User: The target is an alpha/beta fold hydrolase from Archaea, with this sequence: MLHGVSGSGEMITPLAQKIIPTGWDLFCPNAETPHHKRGFSWWPLENMEDKSRARGNGSHPYDSLDRAVYSLANVLPAGDLYICGFSQGGAMAMELLSTSAATRIKGLILLGTRVLRPLELKQSIADSEGVICWMHGVKDKIIDLEEARETPQIFEDAGWNVKRLEHEKGHMIPFALQDDLKSWLAHLK
The starting binder is a 65-residue minibinder: MTKEEKRKKFEKVFKKYKEDLIEEAKENGKELDDDDFKDQEEDLGLYLLNFPDETFERFVKQFLN

A model of the two together, with the target as the first chain:
Amino acid sequence: MLHGVSGSGEMITPLAQKIIPTGWDLFCPNAETPHHKRGFSWWPLENMEDKSRARGNGSHPYDSLDRAVYSLANVLPAGDLYICGFSQGGAMAMELLSTSAATRIKGLILLGTRVLRPLELKQSIADSEGVICWMHGVKDKIIDLEEARETPQIFEDAGWNVKRLEHEKGHMIPFALQDDLKSWLAHLK
Amino acid sequence: MTKEEKRKKFEKVFKKYKEDLIEEAKENGKELDDDDFKDQEEDLGLYLLNFPDETFERFVKQFLN
């Protein structure tokens, strides 16, 4: 279970504990980058660590992202994985599909999120299969619904099994959808 | 822990949660208003206030640090 901006593994643990099937192991990591107010971020929002040294070609944001993705991939538990992520954590979940962990990732739960690198994602999943549960709020003012709809479309085009749910709230995981998430996980094939 | 103590801690958590959402919106070039938080407050309450007191206190301690 991957947290959003300014989040921590402890912030998302209560939801994760409610939805995981009996007998599954739960892993809720913190991102490596401290957030300036509290908690952690998966990548530096201002790229603070690297901002004093300009790198050519404007590759700064993706250097920090690539480091975060690599670090996360190296701390994942052994065995088959289902990765759930909200907002920034959902983007990280999809980025993991470009790593050696991809062969163990059987599915993603993508909540209130967007694709950061759509062309790279399409390449990473072209010859693979898996299951996706995608949920997004129609009132989400942080990640617009139209941008969010690119996510399930990319996986559907690659032949993955995708559940779509557009809920009537905003940038959040509605409490009422916990049972839907739990049911979907319990019926995974 | 008393119901009053739990509610006061929830109000601090929600205030911080609201600030975090506003900042995430700004980082995405967006703005939120007070009406955008009604559903979040209700649902966050359902998540947190249903925990055993020990779990709730641990979460609050980590969240407000």
Everything said here about structure or binding comes from computer-predicted complexes scored at the interface, not from measurements.
Take K30Y/D43W first. Position 30 is in the loop after the binder's first helix, and position 43 is in its second helix. What happens when both become aromatic?

Reply: The variant is predicted to bind much more weakly, so the starting design stays as the baseline. There, binder Lys30 lies against target Ile142 and forms a salt bridge with target Asp144. Binder Asp43 pairs with target Lys169, touches Met172, Pro174 and Phe175, and hydrogen-bonds to the backbone of Phe175. The model finds no reliable placement for Tyr30 or Trp43, so their new contacts can't be read. A likely factor is that both changes give up a charge that faces an opposite charge on the target, but the pair can't be split into separate effects.

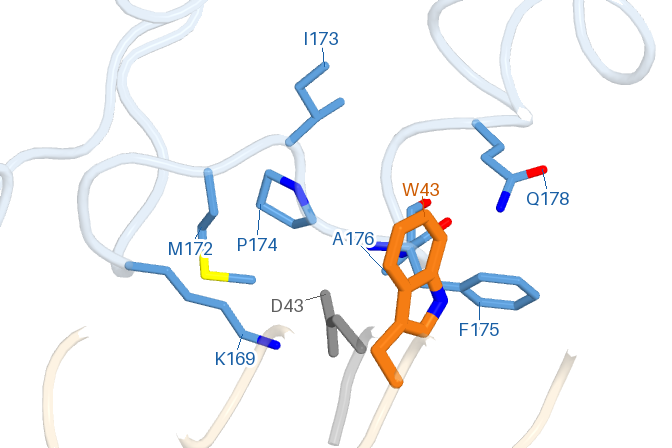
Close-up of D43W, laid onto the earlier design's pose, with the old side chain gray, the new one orange and target residues blue, including Lys169, Met172, Pro174 and Phe175. These views use one predicted model apiece and draw its polar contacts as dashes; the discussion ignores those that don't recur across predictions.

User: Next is D36L, also in the second helix. What does a leucine do there?

Reply: By the model, this variant is far less likely to bind, and Asp36 stays. In the baseline, binder Asp36 sits against target Lys141 and forms a salt bridge with it. Leucine is similar in size but has no charge, so it can't make that bridge, which probably explains much of the loss. The predicted pose is too uncertain to show what Leu36 touches instead.

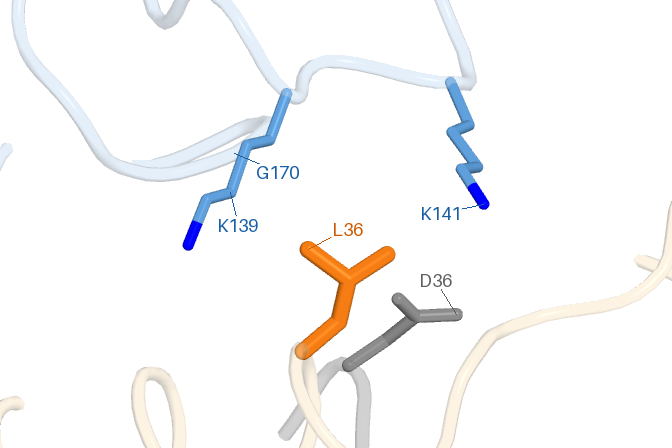
Close-up of D36L, with target residues Lys139, Lys141 and Gly170.

User: What about L32A/F59Y? One trims a loop residue, and the other adds a hydroxyl to a ring in the third helix.

Reply: Predicted affinity decreases, and neither change is kept. Binder Leu32 rests on target Lys141 in the baseline, while binder Phe59 rests on target Met11. Alanine offers much less surface than leucine, so lost contact at position 32 is a reasonable suspect. The two changes arrive together, though, and without a dependable pose neither can be blamed with confidence.

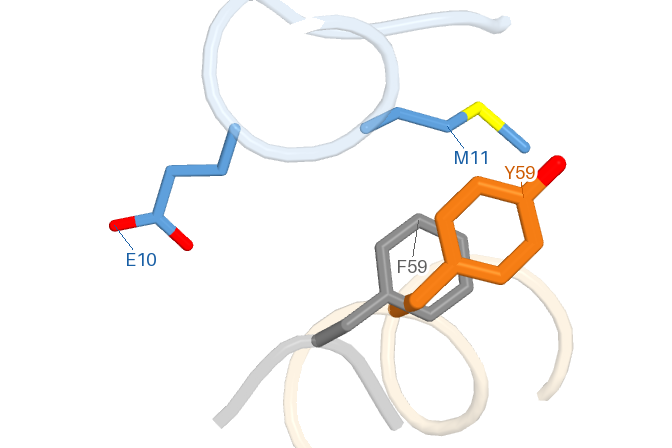
Close-up of F59Y, with target residues Glu10 and Met11.

User: Now a single change in the first helix: E23Y. Does swapping an acid for an aromatic matter?

Reply: Hardly, as far as the model can tell: predicted binding is about level, and the baseline keeps Glu23. That glutamate hydrogen-bonds to target His36 and forms a salt bridge with target Lys37. Tyr23 gives up both and lies against target His35 instead. Elsewhere, binder Asp39 loses its contact with Met172, and binder Asp43 loses its contact with the Phe175 side chain. The new aromatic contact may roughly offset the lost polar ones.

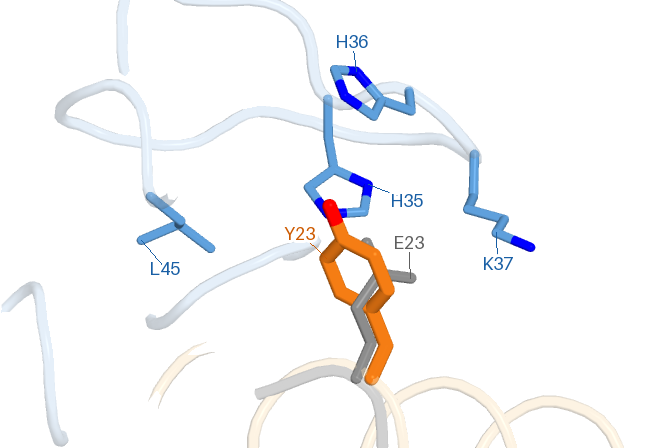
Close-up of E23Y, with target residues His35, His36, Lys37 and Leu45.

User: The same position again, in a pair: E23D/D39G. The first shortens an acid, and the second removes a side chain from helix two.

Reply: This pair is predicted to weaken binding, so both original residues remain. Asp23 keeps the negative charge of Glu23 but is shorter, which may make target His36 and Lys37 harder to reach. Gly39 has no side chain to replace Asp39, which touches target Lys169 and Met172 in the baseline. Either change could be responsible, and the uncertain pose doesn't settle it.

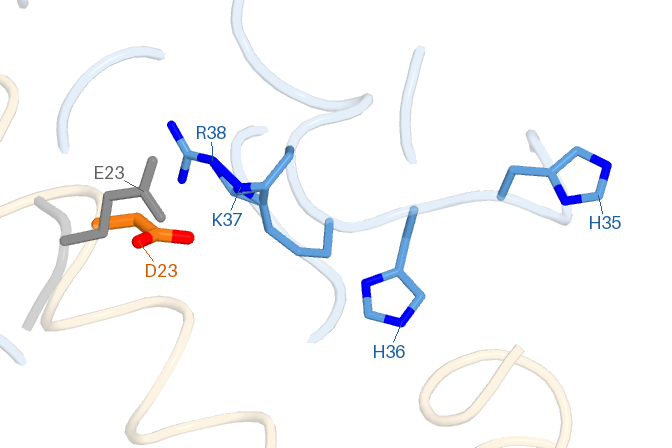
Close-up of E23D, with target residues His35, His36, Lys37 and Arg38.

User: And L46F, a larger hydrophobic residue in the second helix?

Reply: Predicted binding is weaker, and Leu46 stays. In the baseline it lies against target Phe175. A second aromatic ring might seem a natural partner for that phenylalanine, but Phe46 is bulkier than leucine and may not fit the space available. That is only an inference, because the model gives no trustworthy view of the new contact.

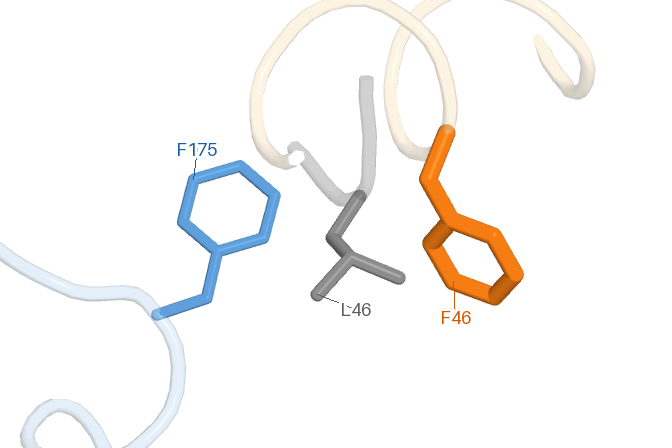
Close-up of L46F, with target residue Phe175.

User: How does E23K/K30R do? One reverses a charge, and the other keeps it.

Reply: The variant is less likely to bind, by the model, so the baseline is unchanged. Binder Glu23 faces target Lys37, and a lysine at 23 would put two positive charges near each other. That repulsion is a plausible cause, especially as uncharged Tyr23 costs little. Arg30 could in principle still pair with target Asp144, as Lys30 does, but no confident placement shows whether it does. The effect of K30R alone stays unknown.

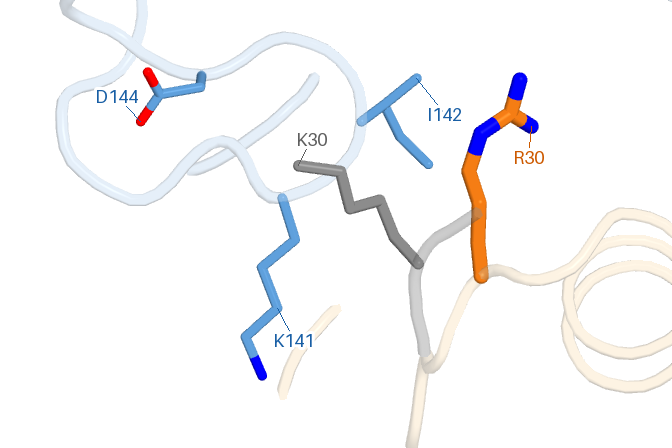
Close-up of K30R, with target residues Lys141, Ile142 and Asp144.

User: Consider Q62F/F63W, two neighbours near the end of the third helix. What do they do together?

Reply: Together they are predicted to strengthen binding, and both carry forward into a new baseline. Gln62 had hydrogen-bonded to target Glu10. Phe62 drops that bond and instead covers target Gly7, Met11, Arg38 and Gly39. Trp63 keeps contact with Arg38 but loses Phe63's contact with Met11 and its backbone hydrogen bond to Arg38.

Other contacts shift too. Binder Asp20 gains a salt bridge with target Lys37, Asp33 gains one with Lys141, and Gln40 hydrogen-bonds to the backbone of His171. Glu24 loses its hydrogen bond to Ser87, and Asp39 and Asp43 lose some contact with Met172 and Phe175. The broader nonpolar surface at position 62 probably helps, but the two changes are never tested apart.

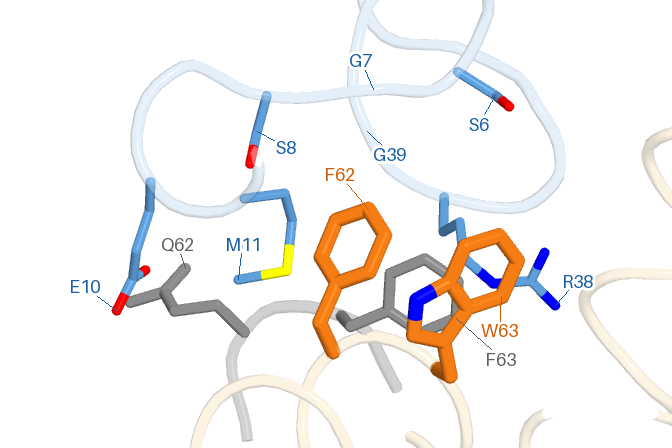
Close-up of Q62F/W63 in place of Gln62 and Phe63, with target residues including Gly7, Glu10, Met11, Arg38 and Gly39.

User: On that new baseline, what about E27Q/E42Q, which neutralizes one acid in helix one and another in helix two?

Reply: Predicted affinity is essentially unchanged, and the two glutamates stay. Binder Glu27 rests against target Leu45, while Gln27 makes only marginal contact with Leu45 and Glu49. Position 42 is at the edge of the interface, with slight contact to target Lys169 before and after. Binder Asp39 also loses a salt bridge with target Lys139. Neither glutamate has a strong charge partner in the baseline, which fits the small effect.

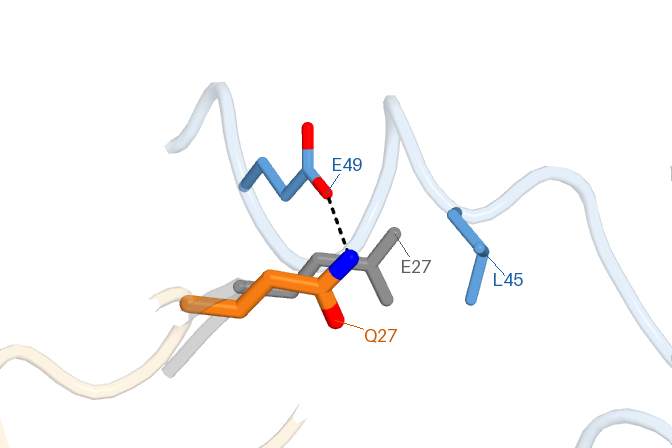
Close-up of E27Q, with target residues Leu45 and Glu49.

User: Then E24D, in the first helix. The charge is the same and the side chain is one carbon shorter. Is that harmless?

Reply: No, the variant is predicted to bind more weakly, so Glu24 is retained. In the baseline it lies against target Ile142. Asp24 loses that contact and forms a salt bridge with target Lys37 instead. The shorter side chain probably can't cover Ile142 as well, and the new charge pair doesn't appear to make up for it.

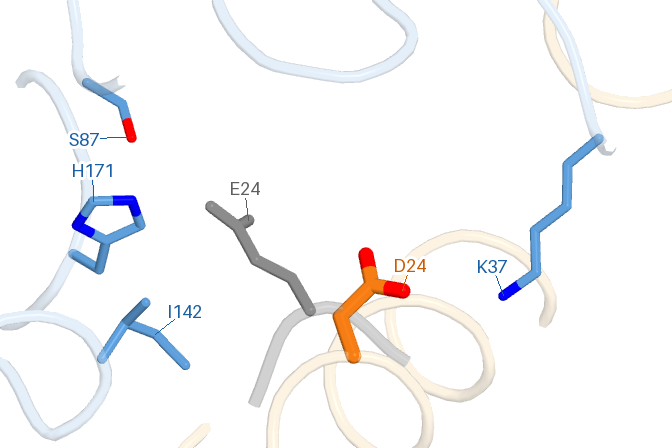
Close-up of E24D, with target residues Lys37, Ser87, Ile142 and His171.

User: K30W tests the loop position on its own. Does a large aromatic suit it?

Reply: Predicted binding is weaker here too, and Lys30 stays. The lysine touches target Lys141 and bridges to target Asp144. Trp30 moves onto Ile142 and, being uncharged, loses the bridge. Several neighbours suffer as well: binder Glu24 leaves Ile142, Asp39 loses its salt bridge with Lys139, and Gln40 loses its hydrogen bond to the His171 backbone. Binder Lys16 also ends up near target Arg38, a pairing of like charges. The likeliest reading is that tryptophan gains one nonpolar contact at the expense of several polar ones.

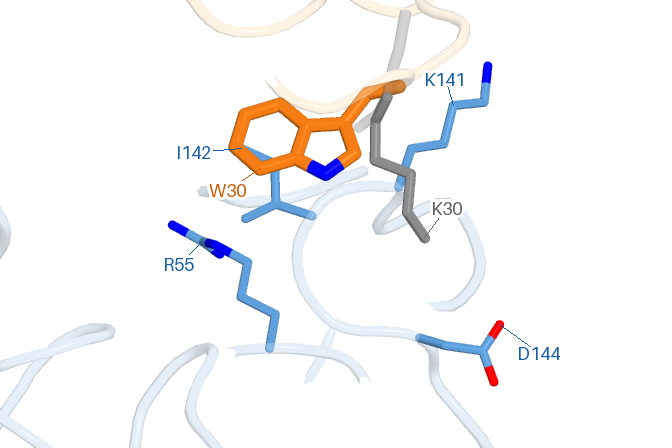
Close-up of K30W, with target residues Arg55, Lys141, Ile142 and Asp144.

User: Now D43Q/F59Y. Position 43 loses its charge, and position 59 gets its hydroxyl again, this time on the improved baseline.

Reply: Predicted binding is stronger, and both changes are carried forward. Gln43 gives up Asp43's salt bridge with target Lys169 but still hydrogen-bonds to the backbone of Phe175, and it touches Met172 and Pro174. Binder Asp39 now pairs with Lys169, having let go of Lys139. In the third helix, Tyr59 keeps Phe59's contacts with target Met11 and Pro14 and adds a hydrogen bond to the backbone of Met11. Perhaps position 43 needs its hydrogen bond more than its charge, but this pair alone can't show which change matters.

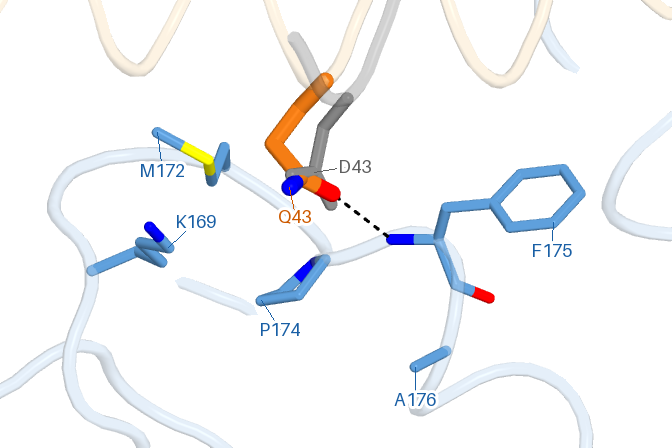
Close-up of D43Q, with target residues Lys169, Met172, Pro174, Phe175 and Ala176.

User: Y59F puts the phenylalanine back while leaving Gln43 in place. What does that isolate?

Reply: It makes little difference: the two are predicted to bind about equally well, and the baseline keeps Tyr59. Phe59 loses the hydrogen bond to the Met11 backbone and the contact with Pro14 but still covers Met11. Binder Tyr47 picks up contact with target Ile173. So the hydroxyl seems to add little here, which suggests that D43Q accounts for most of the previous gain.

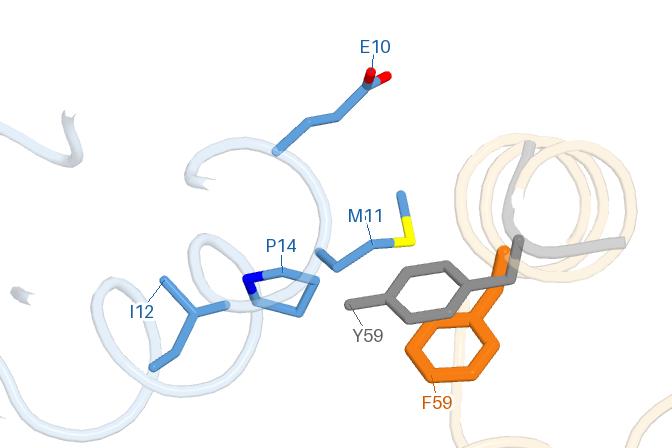
Close-up of Y59F, with target residues Glu10, Met11, Ile12 and Pro14.

User: What if position 43 becomes hydrophobic, in N28H/Q43I? Position 28 is near the end of the first helix.

Reply: Predicted affinity decreases sharply, and neither change is kept. Ile43 still touches target Met172 and Pro174, but it can't make Gln43's side-chain hydrogen bond to the Phe175 backbone. His28 makes fuller contact with target Ile142 than Asn28 does. Binder Tyr47 gains a hydrogen bond to Gln178 and loses contact with Pro174. The missing bond at position 43 is the clearest loss, though N28H may contribute.

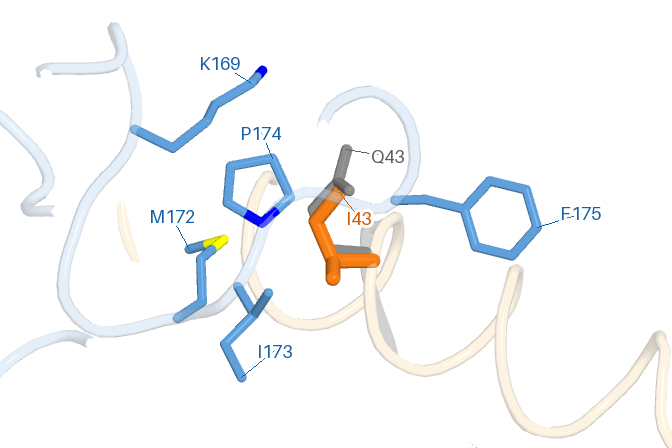
Close-up of Q43I, with target residues Lys169, Met172, Ile173, Pro174 and Phe175.

User: And D20W/D39N, which removes an acid from each of the first two helices?

Reply: The model expects weaker binding, so both aspartates remain. Binder Asp20 bridges to target Lys37 and Arg38; Trp20 replaces that with a hydrogen bond to the backbone of Val5. Binder Asp39 bridges to target Lys169, whereas Asn39 has only slight contact with Lys169 and Met172. New contacts appear at binder Asn28, Tyr47 and Asn50, yet they don't rescue the prediction. Losing two acids beside basic target residues is the probable cause, with the shares unknown.

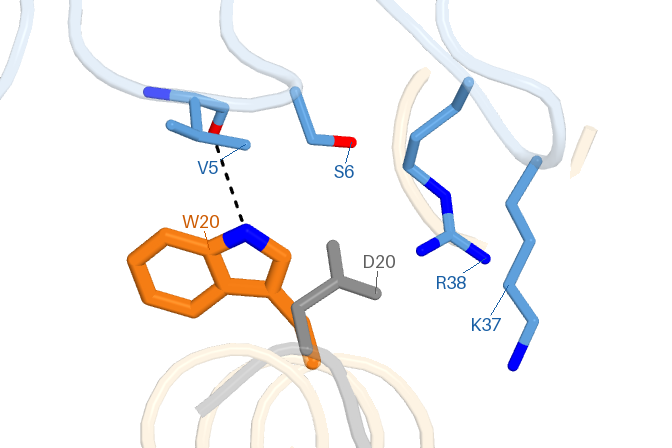
Close-up of D20W, with target residues Val5, Ser6, Lys37 and Arg38.

User: Back to position 43 with Q43N, a shorter side chain with the same amide group. Does the length matter?

Reply: It seems to: this variant is predicted to bind more tightly, and Asn43 replaces Gln43 in the baseline. Asn43 keeps the contacts with target Met172 and Pro174, and its side chain hydrogen-bonds to the backbone of both Ile173 and Phe175, where Gln43 reached only Phe175. The extra bond is a likely reason, and this change is tested alone.

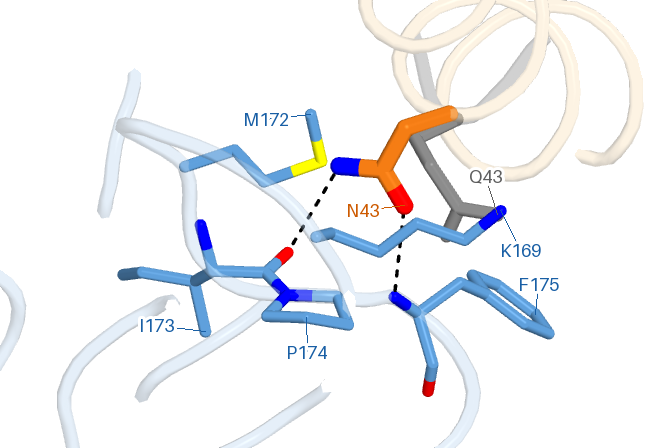
Close-up of Q43N, with target residues Lys169, Met172, Ile173, Pro174 and Phe175.

User: Which design comes out best overall, and what does it contain?

Reply: The best is this last one, which carries D43N, F59Y, Q62F and F63W relative to the start. It is predicted to bind far more tightly than the starting design, with a confident modelled interface. Its sequence is: MTKEEKRKKFEKVFKKYKEDLIEEAKENGKELDDDDFKDQEENLGLYLLNFPDETFERYVKFWLN

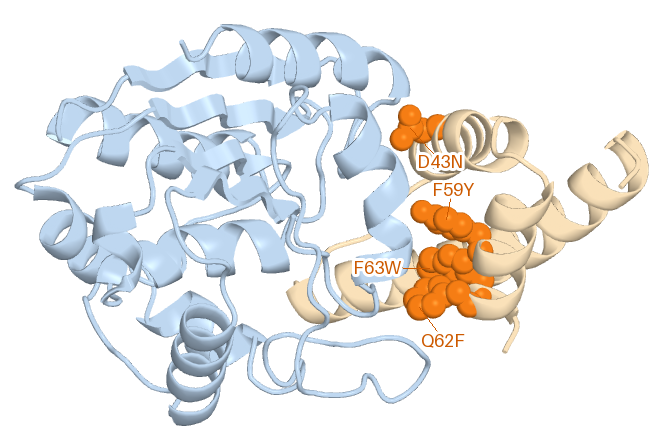
The whole final complex, with the target pale blue, the binder pale orange and the side chains that differ from the start as orange spheres.

User: So what does this target want from a binder?

Reply: The predictions favor acids facing the target's basic patches. Binder Asp36 pairs with target Lys141, and replacing it with leucine alone is very costly. Asp20 facing Lys37 and Arg38, and Asp39 facing Lys169, also look worth keeping, though they are only tested in pairs. Glu23 is more forgiving: tyrosine is tolerated, but the pair that puts a lysine there does worse.

Position 43 favors a short, polar, uncharged side chain that can bond to the target backbone around Ile173 and Phe175. Asparagine does better than glutamine, and glutamine probably better than aspartate. The variants with tryptophan or isoleucine there do much worse, each alongside a second change.

At the third helix, the predictions favor nonpolar, aromatic surface over target Gly7, Met11, Pro14 and Arg38. Phe62 and Trp63 help as a pair, and position 59 accepts phenylalanine or tyrosine about equally.

Elsewhere, size and reach matter. Glu24 is favored over the shorter aspartate beside Ile142, and Leu46 over the bulkier phenylalanine beside Phe175. Lys30 is best left as it is, since it pairs with Asp144 and tryptophan alone weakens the prediction. Leu32 covers Lys141 and is probably worth keeping, though its only test is in a pair.

What to avoid, then, is trading a well-matched charge or backbone hydrogen bond for bulk alone. Added hydrophobic surface is predicted to help at the end of the third helix, but not at positions 30, 36 or 46.